# Computed effects of interface changes in a helical minibinder against a Dabb family protein

## Starting design

The target was a Dabb family protein from a Chloroflexaceae bacterium, and the binder was a 90-residue helical minibinder. Structures and outcomes alike were computed by a model that judges the interface; none was measured, and whether any of these designs binds in reality is unknown.

Target sequence: MIRHMVLFRRHPDASDHQIAALLAMLRKLPETIPEIRSFEVANDEVGSDRSATFGLLSHFDDMAALRRYQEHPDHQAVVAHIRVLTEWSRTWDYTVETSESSETCDA

Starting design: SSEEERRKERMARRAEREFRRALRDYARTARERGERPSEGYLEALMRNHLKNFVILLKASGFSDEEVRRRYEEHRRRMKALVRRLLAEQQ

Folding the sequences together gives this model.
């Protein structure tokens, strides 16, 4: 499984409404892109000088699935929108083991 | 015009540039792989970019009339760009 993480810094001229609309657009990508196994978008809550503005955390079956996602026209349209509204983005992509969460069942 | 109006204008112009750049980047990447840019893919990108341009302008607070005017101008330019990119098969 591939974990795809991205951090974004908003553009100084972007409005709060524009950022909210962008986050809503990102959250809809799983509706049309079947390669997405999980997709979380969240605002940063600390707001320090080192903080990004918002980010995403997502998972894909493998590198080929990640590439199909990245090439999907719905994703590419959102990428262009991101470039309008952000100063920078940084990605971090790596393989994670399919973790099996062992819940302790209290009997 | 106010500072807020100047910020709205800067973002609208930036959106136009970035959406056109995205079409050029796709066509360039396809050519670098020895492929022809797909007409269907370019049209899908253009359609999505035009929809997103409206969203961005509305979120900037432009009036409905101004959104419509900017949309029609941008649509015209995007269609011309798609035709040019398809004709530049290399």
């Amino acid at each position: 499984m591939i974990r795809h993480m991205v951090l974004f810094r908003r553009h100084p001229d972007a409005s709060d409404h524009q950022i909210a609309a962008l986050l809503a657009m990102l959250r809809k990508l799983p509706e049309t892109i079947p390669e997405i196994r999980s997709f979380e978008v969240a605002n940063d809550e600390v707001g320090s000088d080192r903080s990004a503005t918002f980010g995403l955390l997502s998972h894909f079956d493998d590198m080929a699935a990640l590439r199909r996602y990245q090439e999907h026209p719905d994703h590419q349209a959102v990428v262009a929108h991101i470039r309008v509204l952000t100063e920078w983005s940084r990605t971090w992509d790596y393989t994670v083991e399919t973790s099996e969460s062992s819940e302790t069942c209290d009997a | 015009s106010s500072e807020e109006e100047r910020r709205k204008e800067r973002m609208a112009r930036r959106a136009e540039r970035e959406f056109r750049r995205a079409l050029r980047d796709y066509a360039r990447t396809a050519r670098e792989r020895g492929e022809r840019p797909s007409e269907g893919y370019l049209e899908a990108l253009m359609r999505n970019h035009l929809k997103n341009f409206v969203i961005l302008l509305k979120a900037s607070g432009f009036s409905d009339e101004e959104v419509r005017r900017r949309y029609e101008e941008h649509r015209r330019r995007m269609k011309a760009l798609v035709r040019r990119l398809l004709a530049e098969q290399q």

Two binder helices formed the interface. On the first, Met11, Arg14, Ala15 and Phe19 lay against a target patch that included Val84, with Met11 also touching Leu85 and Phe19 touching Ala80 and His81. Charged pairs surrounded this patch: binder Arg10 with target Asp13, binder Asp25 with target Arg83, and binder Arg33 with target Glu71.

The second helix crossed the other side of the site. The side chain of Tyr41 hydrogen-bonded to the target backbone at Glu71, and Asn48 bonded to Asp74. His49 packed on Ala77, Asn52 and Ile55 reached Met25, and Leu56 covered His81 and Val84. Each variant below was compared with the reference, meaning the best design up to that point.

## M11F

This change replaced Met11, on the first helix, with a larger aromatic residue. It seemed that the M11F variant would bind the target less strongly than the reference, by a plain margin in the prediction. Met11 had packed on target Asp13, Ala14, Val84 and Leu85; Phe11 kept all four and added His11. Elsewhere, binder Phe19 lost Val84 and Asn48 lost Ala77. The added bulk may have disturbed these neighbors. The reference stayed the starting design.

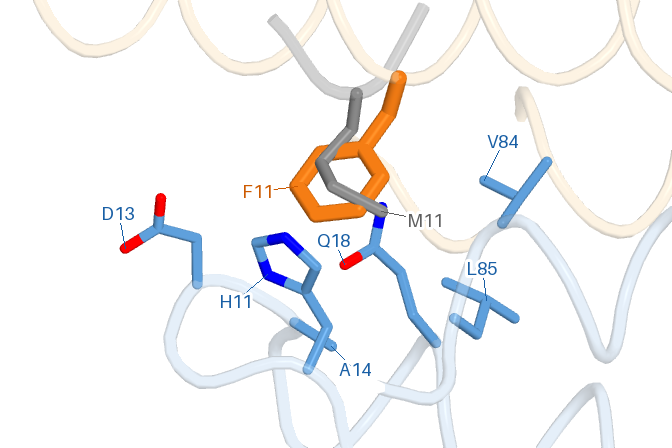
Close-up of M11F, with the old side chain in gray, the new one in orange and target residues including Asp13, Val84 and Leu85 in blue. Dashes in these pictures mark polar contacts in a single prediction; some don't hold up in repeat predictions, and the text doesn't count them.

## M11I

The same position was changed to isoleucine, which is branched and nonpolar. With M11I, the binder was expected to bind more tightly, a plain predicted gain. Yet Ile11 touched only Asp13 and Leu85 on the target, giving up Ala14 and Val84, and the backbone hydrogen bonds from binder Leu56 and Ala59 were lost. The contacts therefore do not explain the gain. This variant became the reference.

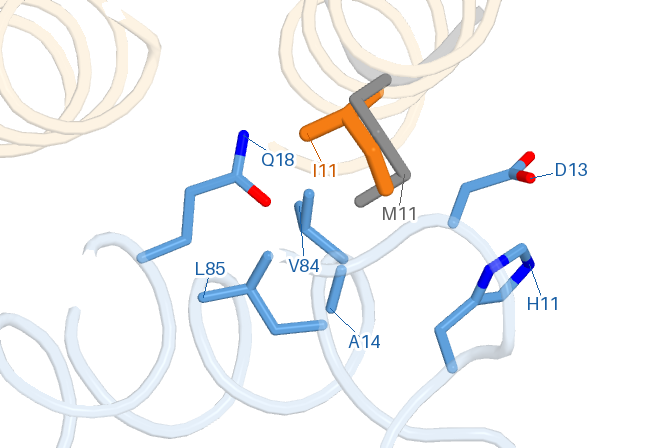
Close-up of M11I beside target residues Asp13, Ala14, Val84 and Leu85.

## E18K + L56A

One change reversed the charge at Glu18 on the first helix; the other cut Leu56, on the second, down to alanine. What E18K + L56A did to predicted binding was weaken it, by a large margin. In the reference, Glu18 lay against target Arg83 and Val84, while Leu56 packed on Gln18, His81 and Leu85. The model gave no reliable placement for the variant, so its new contacts cannot be read. Lysine would put positive charge near Arg83, and alanine offers less nonpolar surface; either could have contributed, and the pair does not separate them. The reference was unchanged.

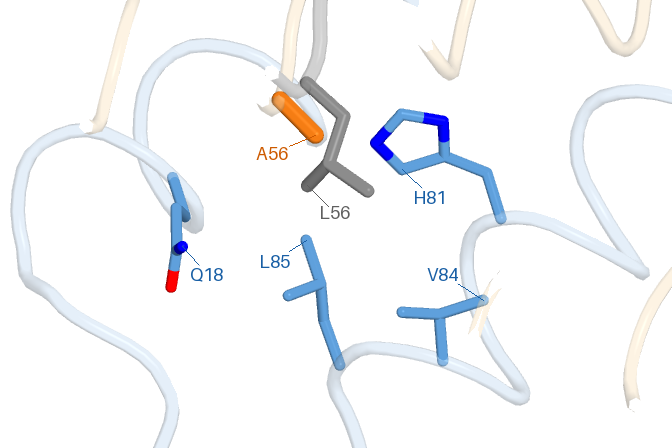
Close-up of L56A, with the variant laid onto the earlier design's pose, near target residues Gln18, His81, Val84 and Leu85.

## L56Y

Here Leu56 alone was changed, to a larger aromatic residue with a polar hydroxyl. It seemed that the L56Y variant would bind far less strongly than the reference. Tyr56 gained a predicted hydrogen bond to target His81 and packed on Val84, but lost Gln18 and Leu85. Nearby, binder Asn52 and Ile55 both lost Met25. The new hydrogen bond probably did not make up for poorer nonpolar packing. The reference was kept.

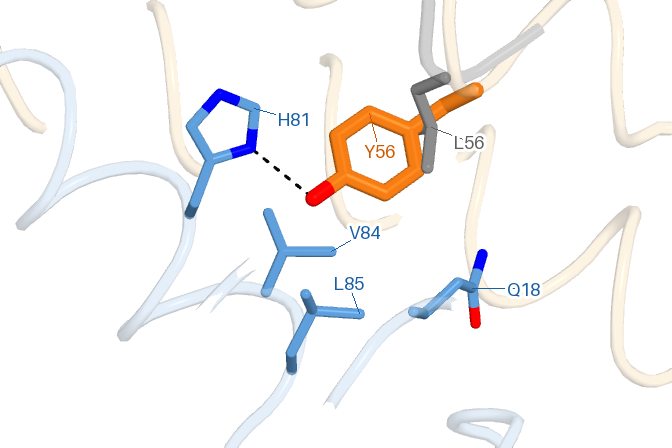
Close-up of L56Y, with the old binder laid onto the new pose, near target residues His81, Val84 and Leu85.

## F19Y + N52I

The first change added a hydroxyl to Phe19; the second replaced polar Asn52 with a nonpolar residue. With F19Y + N52I, the binder was expected to bind less tightly, a plain predicted loss. Tyr19 kept its packing on target Ala80, His81 and Val84 and gained a hydrogen bond to His81. Ile52 widened its contact from Met25 alone to Met25, Ala77, Val78 and His81. The contact gains do not explain the loss, and the pair alone does not show which change caused it. The reference stood.

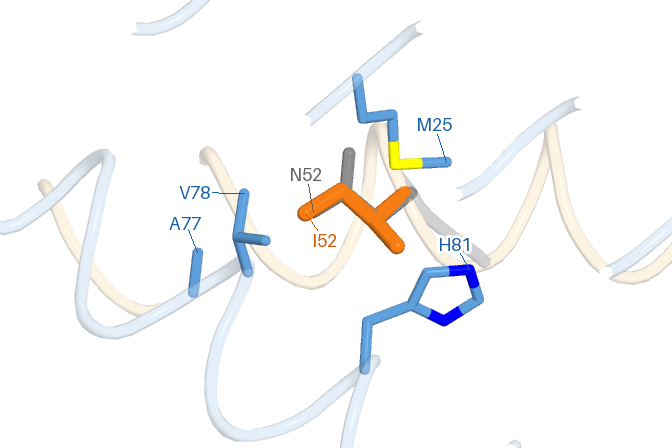
Close-up of N52I among target residues Met25, Ala77, Val78 and His81.

## H49Y

His49, on the second helix, was changed to a larger aromatic residue. What H49Y did to predicted binding was weaken it, plainly. His49 had packed on target Ala77; Tyr49 touched both Ala77 and Ala80. At the same time, binder Phe19 lost Val84 and Leu45 lost Ala77. A likely reading is that the larger ring gained its own contact at the expense of its neighbors. The reference did not change.

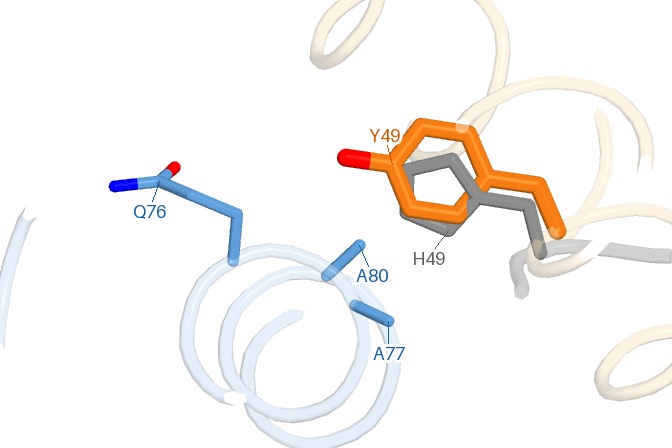
Close-up of H49Y near target residues Gln76, Ala77 and Ala80.

## A15W + E18Q

Small Ala15 was replaced by a very large aromatic residue, and Glu18 lost its negative charge. It seemed that the A15W + E18Q variant would bind far less strongly than the reference. Ala15 had packed on target Val84, and Glu18 on Arg83 and Val84. No dependable model of the new interface emerged. Tryptophan may have been too bulky beside Val84, but the loss of charge near Arg83 could also have mattered, and their effects remain unseparated. The reference was retained.

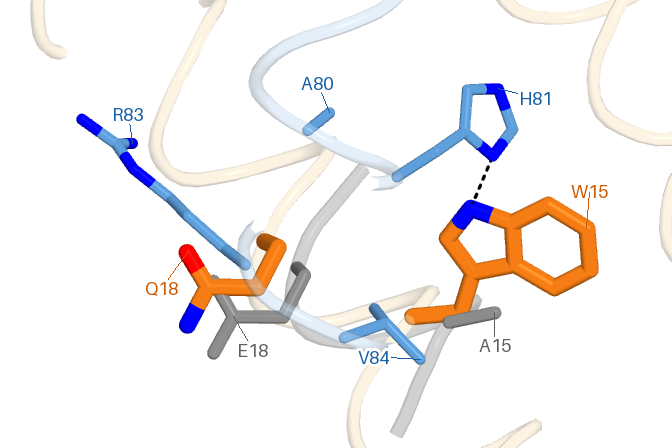
Close-up of E18Q and A15W near target residues Ala80, His81, Arg83 and Val84.

## R33Q

This change replaced a positively charged side chain on the first helix with a neutral polar one. With R33Q, the binder was expected to bind much less tightly. Arg33 had formed a salt bridge with target Glu71, whereas Gln33 held no lasting contact with the target. Loss of that charge pairing is the most direct explanation, although binder Leu45 and Ile55 also lost contacts. The reference stayed in place.

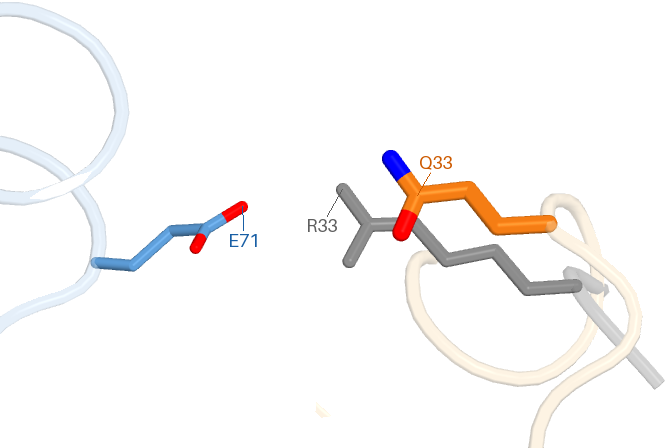
Close-up of R33Q beside target residue Glu71.

## R7M + Y41F

Arg7, near the start of the first helix, became nonpolar, and Tyr41, on the second, lost its hydroxyl. What R7M + Y41F did to predicted binding was weaken it greatly. Met7 still packed on target Asp13, as Arg7 had. Phe41 kept Pro73 and added Gln76, but could no longer make the side-chain hydrogen bond to the backbone of Glu71. That missing bond is a plausible cause, though this pair cannot assign the loss to one change. The reference was not replaced.

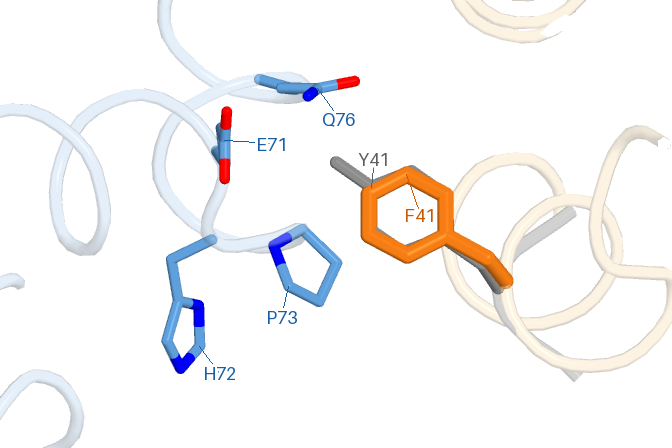
Close-up of Y41F near target residues Glu71, His72, Pro73 and Gln76.

## R10H

Arg10, on the first helix, was exchanged for histidine, which is shorter and less reliably charged. It seemed that the R10H variant would bind less strongly than the reference, by a plain predicted margin. Arg10 had formed a salt bridge with target Asp13; His10 made only marginal contact there. The weaker charge pairing probably accounts for at least part of the loss. The reference remained as before.

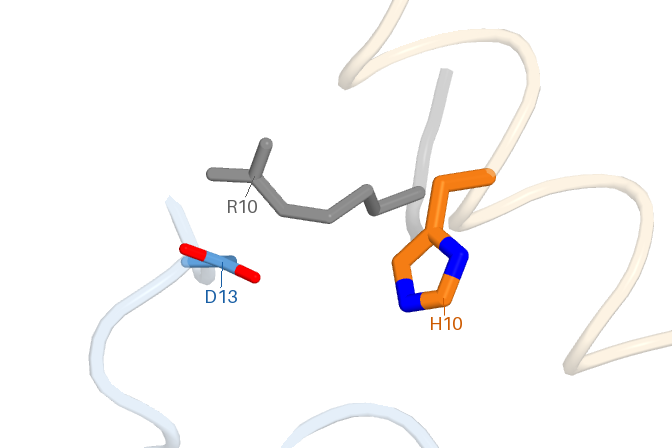
Close-up of R10H beside target residue Asp13.

## Y41F

This variant tested the tyrosine change by itself. With Y41F, the binder was expected to bind much less tightly. Phe41 again packed on target Pro73 and Gln76 and again lacked the hydrogen bond to the Glu71 backbone. Removal of the hydroxyl was therefore enough for a large predicted loss without any change at Arg7, and the lost bond is the likely reason. The reference carried on unchanged.

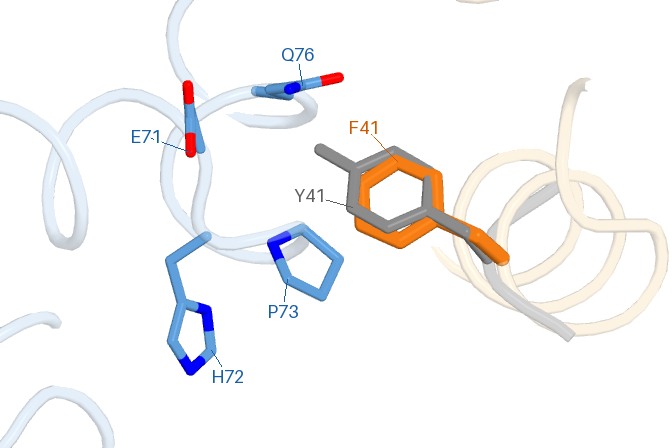
Close-up of the single change Y41F near target residues Glu71, His72, Pro73 and Gln76.

## F19Y

Phe19 was likewise changed alone. What F19Y did to predicted binding was weaken it, plainly. Tyr19 kept target Ala80 and Val84 and hydrogen-bonded to His81, while binder Leu56 lost Leu85. The hydroxyl may be poorly suited to this largely nonpolar patch despite its new bond. The result also shows that F19Y could bring a loss without N52I. The reference was left as it was.

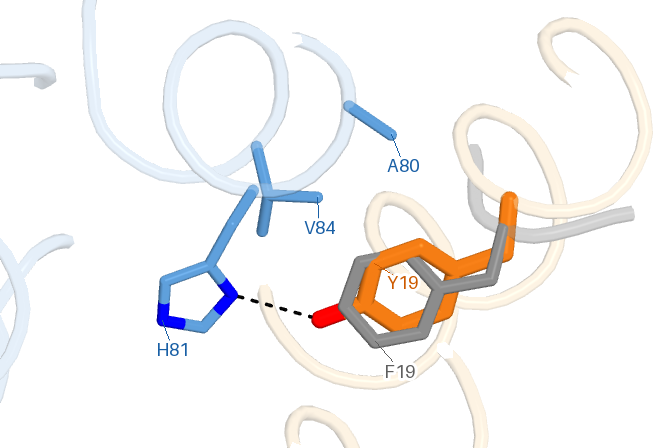
Close-up of F19Y near target residues Ala80, His81 and Val84.

## H49L + N52I

Two polar residues on the second helix were changed to nonpolar ones. It seemed that the H49L + N52I variant would bind more strongly than the reference, a plain predicted gain. Leu49 kept the contact with target Ala77, and Ile52 extended from Met25 to Ala77 and His81. The backbone of Leu56 also regained its hydrogen bond to Gln18. More nonpolar surface against Ala77 and Met25 plausibly helped, though the two contributions were not separated. This variant became the reference.

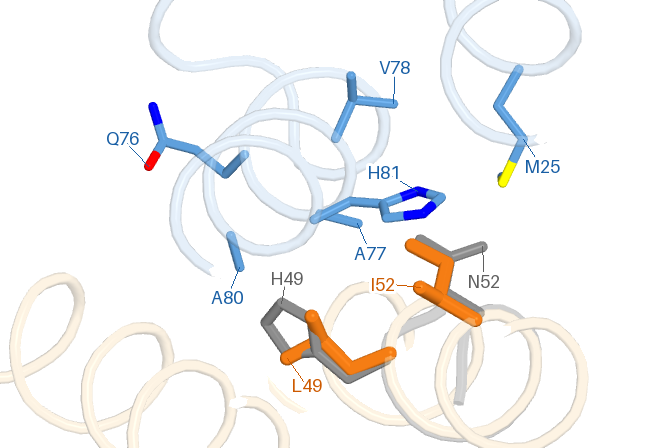
Close-up of N52I and H49L among target residues Met25, Gln76, Ala77 and His81.

## I52V + L56T

Ile52 was trimmed to valine, and Leu56 became a smaller, polar residue. With I52V + L56T, the binder was expected to bind less tightly, by a plain margin. Val52 kept target Met25 and His81 but lost Ala77. Thr56 only grazed Gln18 and His81, and lost both Leu85 and the backbone bond to Gln18. Reduced nonpolar packing is the likely cause, shared in unknown proportion. The reference held.

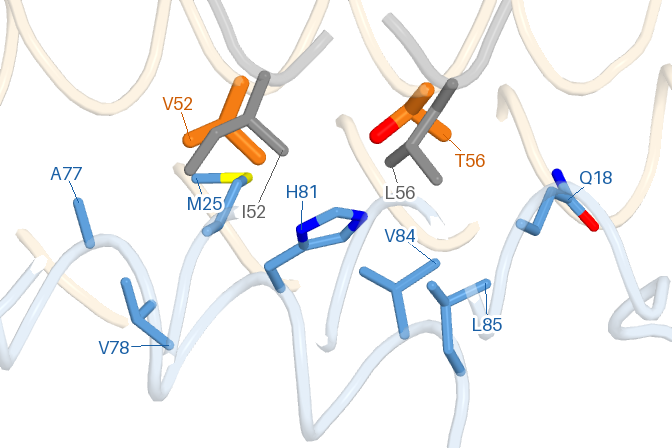
Close-up of I52V and L56T near target residues Gln18, Met25, Ala77, His81 and Leu85.

## N48S

Asn48, on the second helix, was changed to a smaller polar residue. What N48S did to predicted binding was leave it about as it was. Ser48 kept the hydrogen bond to target Asp74 but lost the packing on Ala77. Retaining the polar contact may have been enough to offset that loss. The reference was not updated.

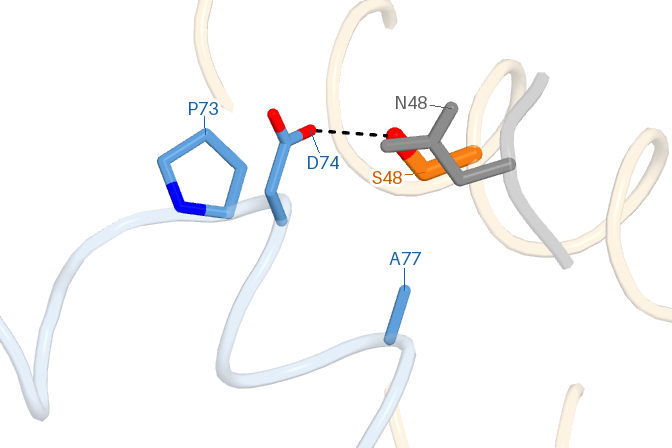
Close-up of N48S near target residues Pro73, Asp74 and Ala77.

## R21Y + I55F

Arg21, on the first helix, became aromatic, and Ile55, on the second, became a larger nonpolar residue. It seemed that the R21Y + I55F variant would bind about as strongly as the reference. Arg21 had placed its positive charge near target Arg83; Tyr21 packed on Arg83 instead. Binder Glu18 gained a salt bridge with Arg83 while Asp25 lost one, a trade that may have balanced out. Ile55 had made only slight contact with Ala21 and Met25, and Phe55 made none that lasted. The reference stayed.

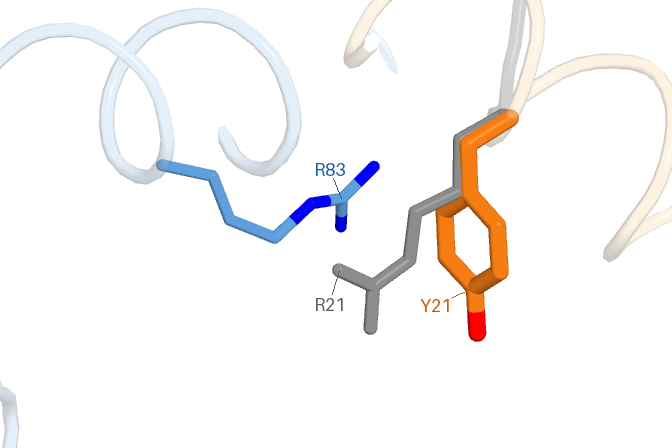
Close-up of R21Y beside target residue Arg83.

## Final design

The best design overall combined M11I, H49L and N52I. Its predicted binding was far better than that of the starting design.

Final sequence: SSEEERRKERIARRAEREFRRALRDYARTARERGERPSEGYLEALMRNLLKIFVILLKASGFSDEEVRRRYEEHRRRMKALVRRLLAEQQ

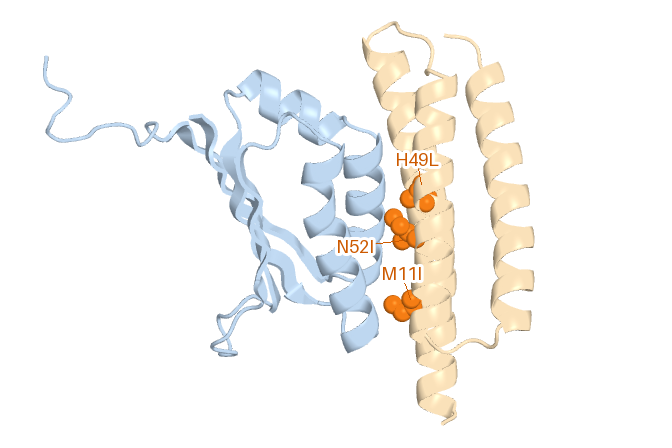
The whole final complex, with the target in pale blue, the binder in pale orange and the side chains that differ from the start as orange spheres.

## What this target favors in a binder

The predictions favor a nonpolar core framed by specific polar contacts. At position 11, isoleucine was preferred to methionine and phenylalanine, though the contacts do not show why. Position 19 favors phenylalanine over tyrosine against target Ala80 and Val84. Position 56 appears to need leucine, since every variant that changed it was predicted to be worse, although only L56Y tested it alone. Leucine at 49 and isoleucine at 52 suit the surface around Ala77 and Met25 as a pair; their separate merits remain open.

Around that core, the predictions favor arginine at 10 facing Asp13, arginine at 33 facing Glu71, and tyrosine at 41 for its bond to the Glu71 backbone. Position 48 tolerated either asparagine or serine, both of which bonded to Asp74.

The changes to avoid are those that remove these charges or the Tyr41 hydroxyl, and those that put a larger aromatic ring at 49 or 56. Caution is also sensible at 15 and 18, where the paired changes were predicted to do badly but no single cause was isolated.